A tryptophan on a short helix near the target's N terminus stands out at this site, among nonpolar side chains and beside an exposed strand. The target is a putative hydrolase with a phosphatase-like domain from Enterobacteriaceae, and the design is a 77-residue minibinder. The structures are computed, and each change in binding is a prediction rather than a measurement.

Target: MHFDIAWQEVDTVLLDMDGTLLDLAFDNYFWQTLVPETWGAARGLNLQEAKDAMRQEYHAVQHTLNWYCLDYWSERLGLDICAMTSEQGPRATLREDTVPFLDALKACGKRRILLTNAHPHNLAVKLKHTGLDAHLDLLLSTHTFWLSERGSAPVARRGGGDWP

Starting design: MKFKDVDGDPVLIMKFGDSFAMILVKKKVSDEELRELVKELEQEENEPFDEVDKEEYRRLVRAFLRGDFSKYRLYRV

The predicted pose of the binder on its target:
């Protein structure tokens, strides 16, 4: 990567959540272990059989809006996905450098914006258990952008809800 | 198509597989202008981004926290 960064010229920093500001412990456990295990147990599958079947399900919809839709997965799998993610909220973990970096950006006068594909429910769970939002100026979920209408902008959470 | 801010200045996009990690925007943007930038990014999801691994993001963060920007460079290709 070859950019000369003049940080004094940067006004705004947009940041992804999962894998960037949070580690992936929550999502990896939830989607690769808990969901397959729970779904498979009801069907007499061992864990590996359940994981293999779930990977097929995930792959089949990974480029569609249903991928991010918790109601879709709840119906498809016969599970209460929202309740399950709420129960696993304590697994959401900030990366060690996240708060130091966000606070340093603020001290340097940079606007700090979260831009995430996470469903609003999962975003709320992760914010509750990590306090990440206290270190940000604006929170955007592209999930609402995709669900509300093609071409709609993300909904700003700290700016008073829906954008105009 | 290349990604640019509202003044046409290049933005840095650090990408991990199918998603980004960080976007740097030079100009102060209104919430409406930010909305349009994000919409343009979503419309171009099928075009290649410059790829940066997660370790390069962490190197950038460490350099920023130390205030040592003279030895750290990112290039737009």
């Amino acid at each position: 990567m070859h950019f000369d960064i003049a940080w004094q010229e940067v006004d705004t920093v947009l940041l992804d959540m999962d894998g960037t500001l949070l580690d992936l412990a929550f999502d990896n456990y939830f989607w690769q272990t808990l969901v397959p295990e729970t779904w498979g147990a009801a069907r007499g599958l061992n864990l590996q059989e359940a994981k293999d079947a779930m990977r097929q399900e995930y792959h089949a919809v990974q480029h569609t809006l249903n991928w991010y839709c918790l109601d879709y997965w709840s119906e498809r799998l016969g599970l209460d996905i929202c309740a399950m993610t709420s129960e696993q909220g304590p697994r959401a973990t900030l990366r060690e450098d996240t708060v130091p970096f966000l606070d340093a950006l603020k001290a340097c006068g940079k606007r700090r914006i979260l831009l995430t594909n996470a469903h609003p429910h999962n975003l709320a769970v992760k914010l509750k258990h990590t306090g990440l939002d206290a270190h940000l100026d604006l929170l955007l979920s592209t999930h609402t952008f995709w669900l509300s209408e093609r071409g709609s902008a993300p909904v700003a959470r700290r700016g008073g809800g829906d954008w105009p | 198509m290349k990604f640019k801010d509202v003044d046409g200045d290049p933005v840095l996009i650090m990408k991990f597989g199918d998603s980004f990690a960080m976007i740097l925007v030079k100009k102060k943007v209104s919430d409406e202008e930010l909305r349009e930038l994000v919409k343009e990014l979503e419309q171009e999801e099928n075009e290649p981004f410059d790829e940066v691994d997660k370790e390069e993001y962490r190197r950038l963060v460490r350099a920023f926290l130390r205030g040592d920007f003279s030895k750290y460079r990112l290039y737009r290709v």

That tryptophan is target Trp7. The binder's second strand pairs with the target strand around Leu14, its first helix lies near target Leu115, and its second helix faces target Trp7 and Phe101. Each candidate mutates the working design, the best binder so far, and is compared with it.

## Candidate 1

I23R is predicted to weaken binding. Binder Ile23, in the second strand, makes a backbone hydrogen bond with target Leu14 and rests against its side chain. With arginine, the binder cannot be placed reliably. A long, charged side chain probably suits this nonpolar neighbor poorly, and Ile23 stays.

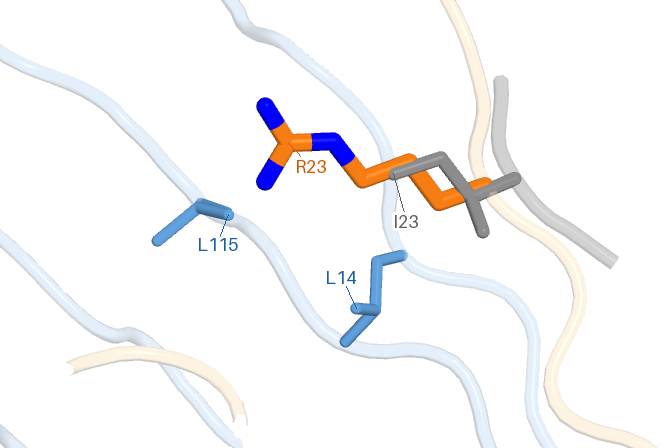
I23R near target Leu14 and Leu115, with the old side chain in gray, the new one in orange and target residues in blue. These views use one predicted model apiece and draw its polar contacts as dashes; the discussion ignores those that don't recur across predictions.

## Candidate 2

With F20I/K26F/V29L/E42Y, predicted binding is much stronger. In the first helix, Tyr42 gives up the glutamate's contacts with target Trp146 and leans on target Leu115. Strand residue Phe20 had covered that leucine, whereas Ile20 only grazes the target. In the loop, Phe26 trades a salt bridge with target Glu9 for packing against Glu9 and Val10, and Leu29 keeps the backbone hydrogen bond to target Arg111.

The new rings may bury nonpolar surface better, but the binder also shifts, and no single mutation can be credited. All four enter the working design.

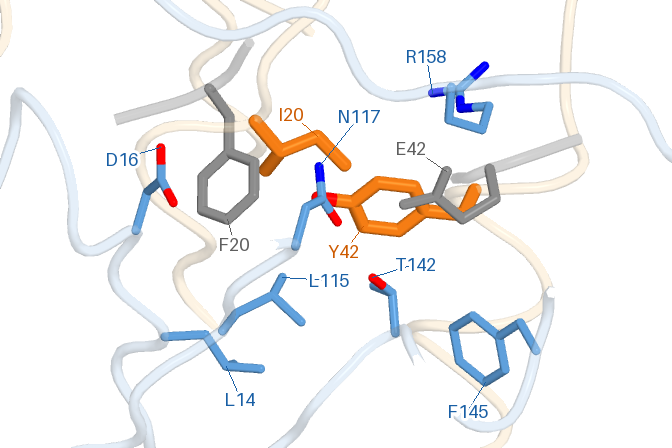
E42Y and F20I, with target Asp16, Leu115, Asn117 and Arg158.

## Candidate 3

M22Q/Y42V/Y57K/L65I makes predicted binding much weaker, and no dependable complex emerges. In the working design, Met22 lies against target Val13 and Leu15, Tyr42 against Leu115, Tyr57 against Leu15, Thr20 and Phe101, and Leu65 against Pro100. Bringing an amide and a charge to the surface around target Leu15 plausibly hurts, as may losing the ring at 42. The set is dropped.

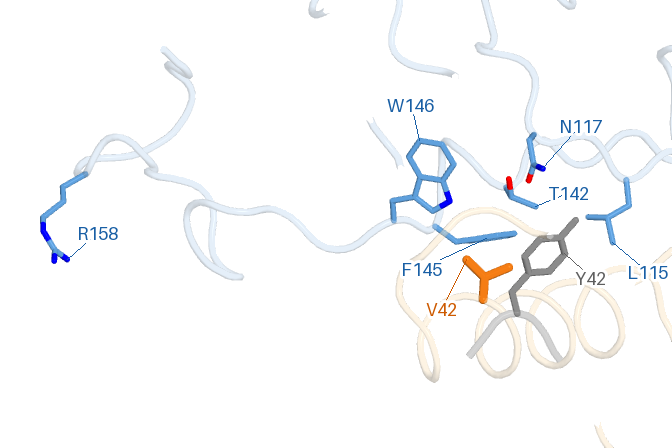
Y42V, with target Leu115, Asn117, Thr142 and Trp146.

## Candidate 4

K39R/L60I/L65I is predicted to strengthen binding. In the second helix, position 60 moves from target Trp7 to Phe3 and Ile5, while Ile65 keeps target Pro100 and adds Phe101. Arg39, in the first helix, touches target Phe145 as the lysine did. The binder resettles, and its Tyr42 gains a hydrogen bond to target Asn117.

The isoleucines may fit the nonpolar surface more closely, though their effects are not separated. All three mutations are kept. L65I also appeared in candidate 3, so a poor set does not condemn each member.

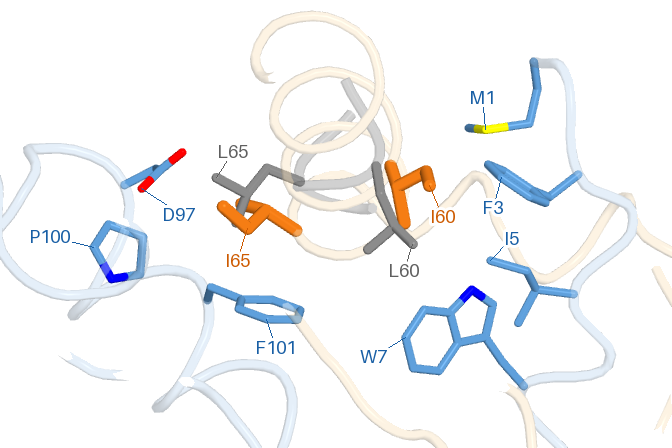
L60I and L65I, with target Phe3, Ile5, Trp7, Pro100 and Phe101.

## Candidate 5

Predicted binding is weaker with R39I/Y42I/I60T. Ile42 retains target Thr142 but loses the tyrosine's contact with Trp146 and its hydrogen bond to Asn117. The smaller, more polar Thr60 leaves target Phe3 and Ile5 for Trp7, while Ile39 still meets target Phe145. The losses at 42 and 60 are the likelier causes, and the working design stands.

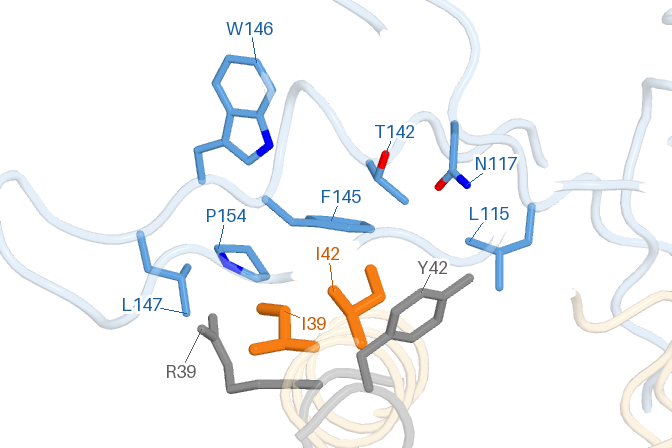
Y42I and R39I, with target Asn117, Thr142, Phe145 and Trp146.

## Candidate 6

E56K/I65F/Y72F/L74V is predicted to weaken binding greatly. Positions 56, 72 and 74 lose their respective contacts with target Phe3, Asp4 and Ala6. Phe65 only skims target Pro100, Phe101 and Ala104, and binder Phe64 loses target Ala104 and Cys108 as the complex rearranges. The bulkier ring at 65 may unseat the second helix. None is kept.

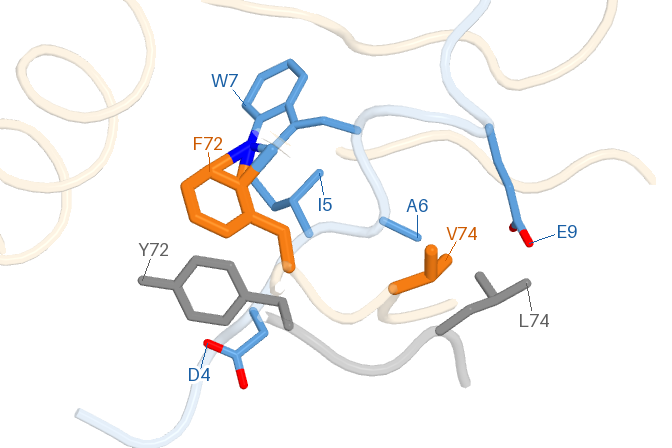
Y72F and L74V near target Asp4, Ala6 and Trp7, with the old binder laid onto the new pose.

## Candidate 7

For L12F/M22K/F26A/F64W, predicted binding is far weaker, with no trustworthy placement. Binder Phe64 had nestled among target Trp7, Phe101, Ala104, Leu105 and Cys108, where tryptophan may be too large. Lys22 brings charge to a position facing target Val13, Leu15 and Phe101. Ala26 removes the ring beside target Val10, and Phe12 adds bulk near target Ile5. Any of these could contribute, and all are discarded.

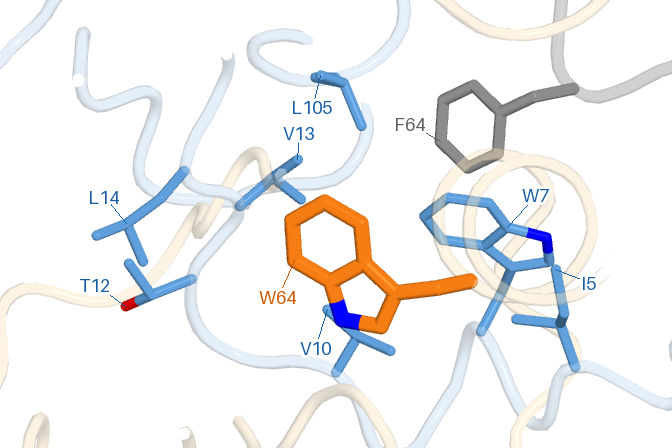
F64W near target Trp7, Val13 and Leu105, with the variant laid onto the earlier design's pose.

## Candidate 8

L34I/V61A/F69P weakens predicted binding. In the first helix, Ile34 keeps target Ile113 but loses Thr12. In the second, Ala61 keeps target Phe101 but loses Asp97. The loop's Pro69 gives up the phenylalanine's contacts with target Trp7 and Cys108. Thinner packing appears to outweigh new contacts elsewhere, so the set is left behind.

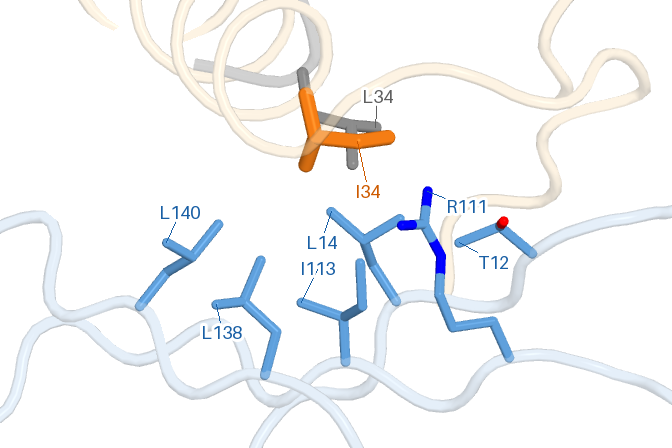
L34I, with target Thr12, Leu14 and Ile113.

## Candidate 9

L12V/A21K/I23K gives much weaker predicted binding. Lys21 loses the alanine's backbone hydrogen bond with target Asp16, while Lys23 keeps both pairing and packing with target Leu14. Val12 adds target Phe3 to its contact with Ile5. The binder shifts, and its Tyr42 loses the bond to target Asn117. Two long, charged side chains probably disturb the strand's fit, and none of the mutations carries forward.

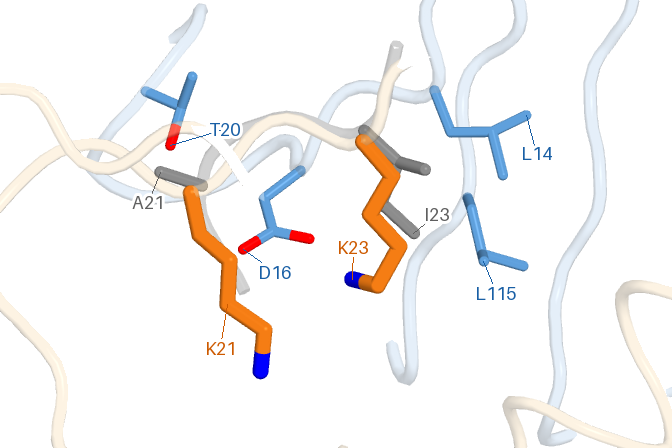
I23K and A21K, with target Leu14, Asp16, Thr20 and Leu115.

## Candidate 10

K2N leaves predicted binding essentially unchanged. Neither residue at this loop position stays in contact with the target. A hydrogen bond from binder Lys54 to the backbone of target Gly19 disappears, which suggests that it contributes little. Lys2 is retained.

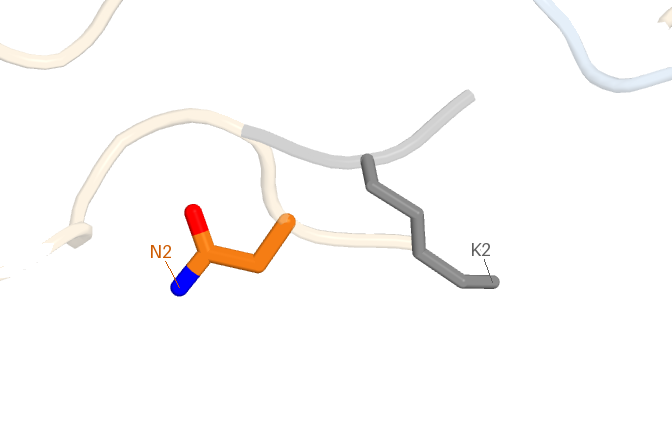
K2N, with the old binder laid onto the new pose and no target residue close enough to draw.

## Candidate 11

Y42T/E51D/V61T/A63M is predicted to weaken binding. Thr42 touches target Thr142 but no longer reaches Asn117 or Trp146. Thr61 gains a hydrogen bond to target Asp97, Met63 reaches target Trp7, and position 51 remains out of contact. The binder shifts, and its Phe64 loses target Ala104. The additions seemingly cannot offset these losses, and the set is dropped.

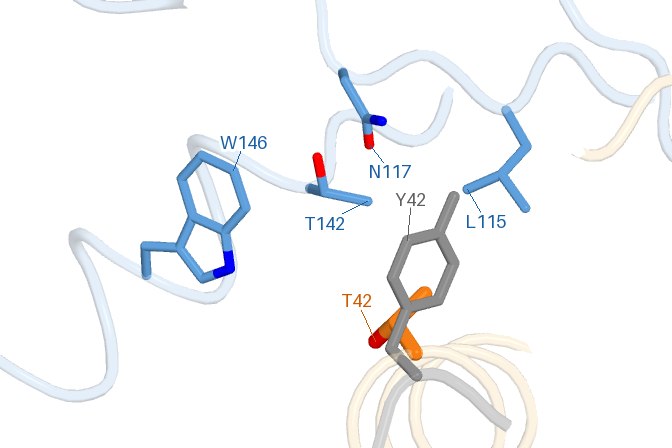
Y42T, with target Leu115, Asn117, Thr142 and Trp146.

## Candidate 12

With K54D, predicted binding is stronger. At this second-helix position, the lysine's hydrogen bond to target Gly19 gives way to a salt bridge between Asp54 and target Arg95. Binder Arg62 also gains a salt bridge with target Asp97, although binder Val61 loses that residue and Phe69 loses target Cys108.

The gain belongs to this lone mutation, probably because it puts a negative charge by an arginine that also has binder Arg58 nearby. Asp54 joins the working design.

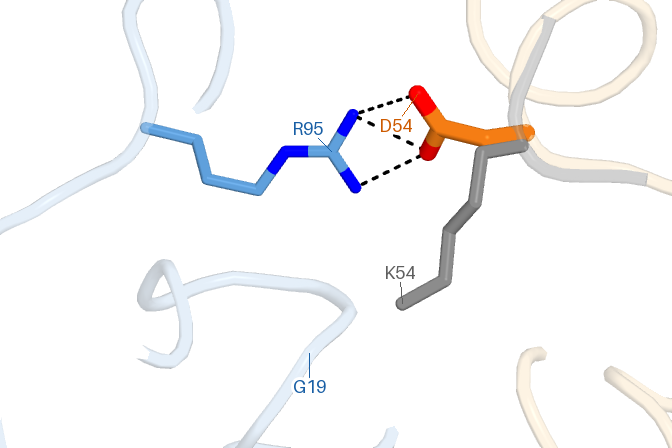
K54D, with target Gly19 and Arg95.

## Candidate 13

Y57F/F64R/R73H is predicted to weaken binding sharply. Arg64 makes none of the phenylalanine's contacts in the pocket between target Trp7 and Phe101. Phe57 moves from target Thr20 and Arg95 to Phe3, and His73 loses the salt bridge with target Asp4. The binder shifts, breaking its Asp54 salt bridge too. A charge at the nonpolar pocket is the likeliest cause, though it is not tested alone. The working design holds.

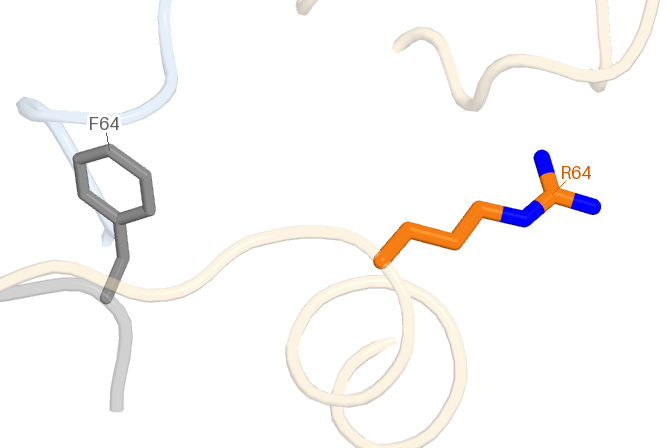
F64R, with the old binder laid onto the new pose and no target residue close enough to draw.

## Candidate 14

Predicted binding weakens with L41K/E44K/D50P/Y75V. Lys44 loses the glutamate's backbone hydrogen bond to target Arg158, and Lys41 loses the leucine's light contact there. Pro50 still meets target Phe3, while Val75 drops the tyrosine's faint contacts with the target's N terminus. The lysines may be repelled by Arg158, but these peripheral contacts give no firm explanation. None is adopted.

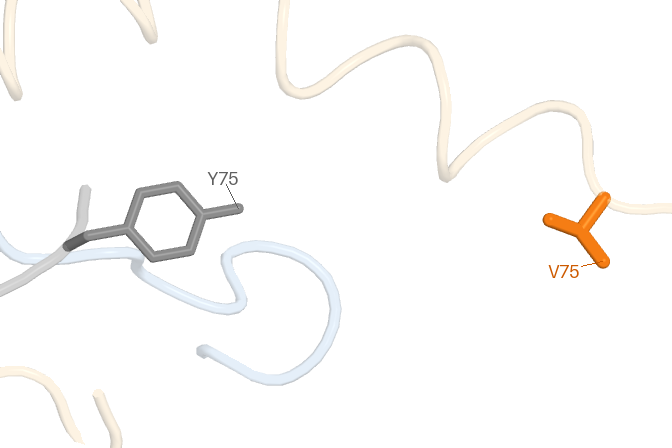
Y75V, with the old binder laid onto the new pose and no target residue close enough to draw.

## Candidate 15

L12I/L24Q/R62Q/F64M leaves predicted binding far weaker and the binder's placement uncertain. Gln24 puts an amide where leucine sat among target Ile5, Trp7, Val10 and Val13. Gln62 lacks the charge that paired with target Glu96 and Asp97, Met64 takes the ring from the pocket, and Ile12 reshapes a side chain facing target Phe3. The first three all look costly, and the set is discarded.

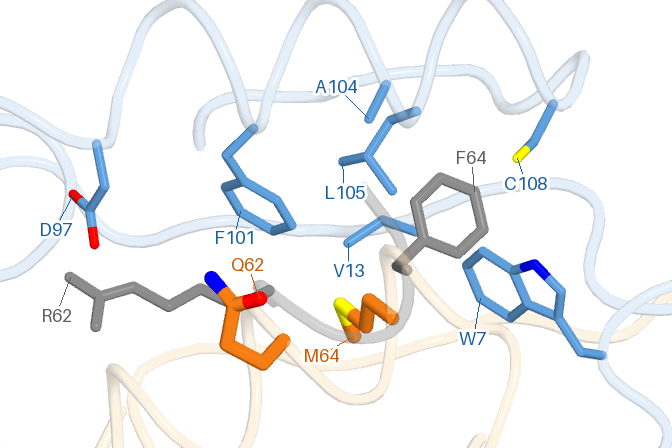
F64M and R62Q, with target Trp7, Asp97, Phe101 and Leu105.

## Candidate 16

M22Q/F26W/D31Y/E56L is predicted to weaken binding substantially. Gln22 only brushes the target strand and loses Phe101, and neighboring binder Ala21 loses its backbone bond with target Asp16 as the complex shifts. Trp26 keeps target Glu9 but loses Val10. Tyr31 exchanges a salt bridge with target Arg111 for contact with Leu140, and Leu56 settles against target Met1. Loosened strand pairing and the lost charge pair may explain the result. These mutations are not kept.

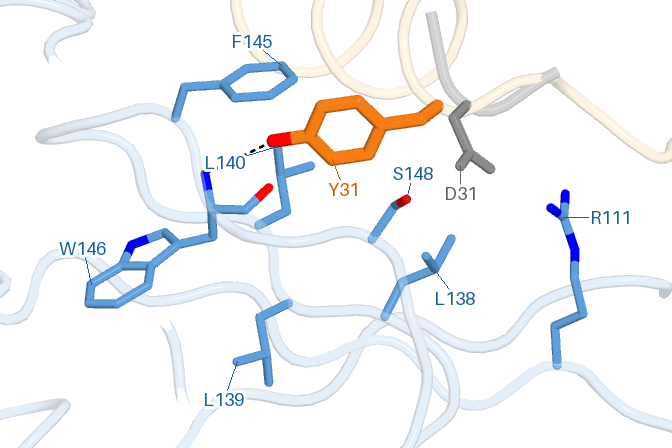
D31Y, with target Arg111, Leu138 and Leu140.

## What the predictions favor

Candidate 12 is the best design, carrying F20I/K26F/V29L/K39R/E42Y/K54D/L60I/L65I. Its predicted binding is much stronger than that of the starting design, and its interface is modelled with confidence.

Final design: MKFKDVDGDPVLIMKFGDSIAMILVFKKLSDEELRELVRELYQEENEPFDEVDDEEYRRIVRAFIRGDFSKYRLYRV

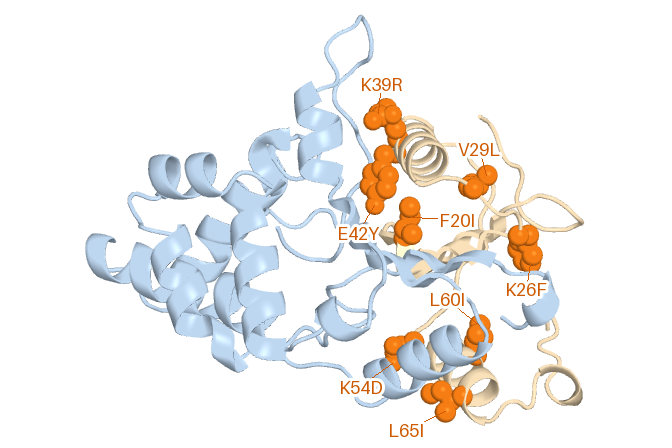
The final complex, with the target in pale blue, the binder in pale orange and side chains that differ from the start as orange spheres.

The predictions favor a binder strand paired with target Asp11 through Asp16, with a small residue at 21 and nonpolar Met22, Ile23 and Leu24. The second helix does best with Phe64 in the pocket between target Trp7 and Phe101, flanked by Ile60, Val61 and Ile65. Tyr42 offers both a ring and a hydrogen bond near target Leu115, Asn117 and Trp146, and Phe26 covers target Val10. Around the rim, complementary charges are favored: Asp54 for target Arg95, Asp31 for Arg111, Arg62 for Glu96 and Asp97, and Arg73 for Asp4.

The changes to avoid are polar or charged side chains at binder positions 21 to 24, replacement of Phe64, smaller residues at 42 and a bulky ring at 65. Only the arginine at 23 and the aspartate at 54 are shown to matter on their own, so the other preferences are inferences from combined mutations.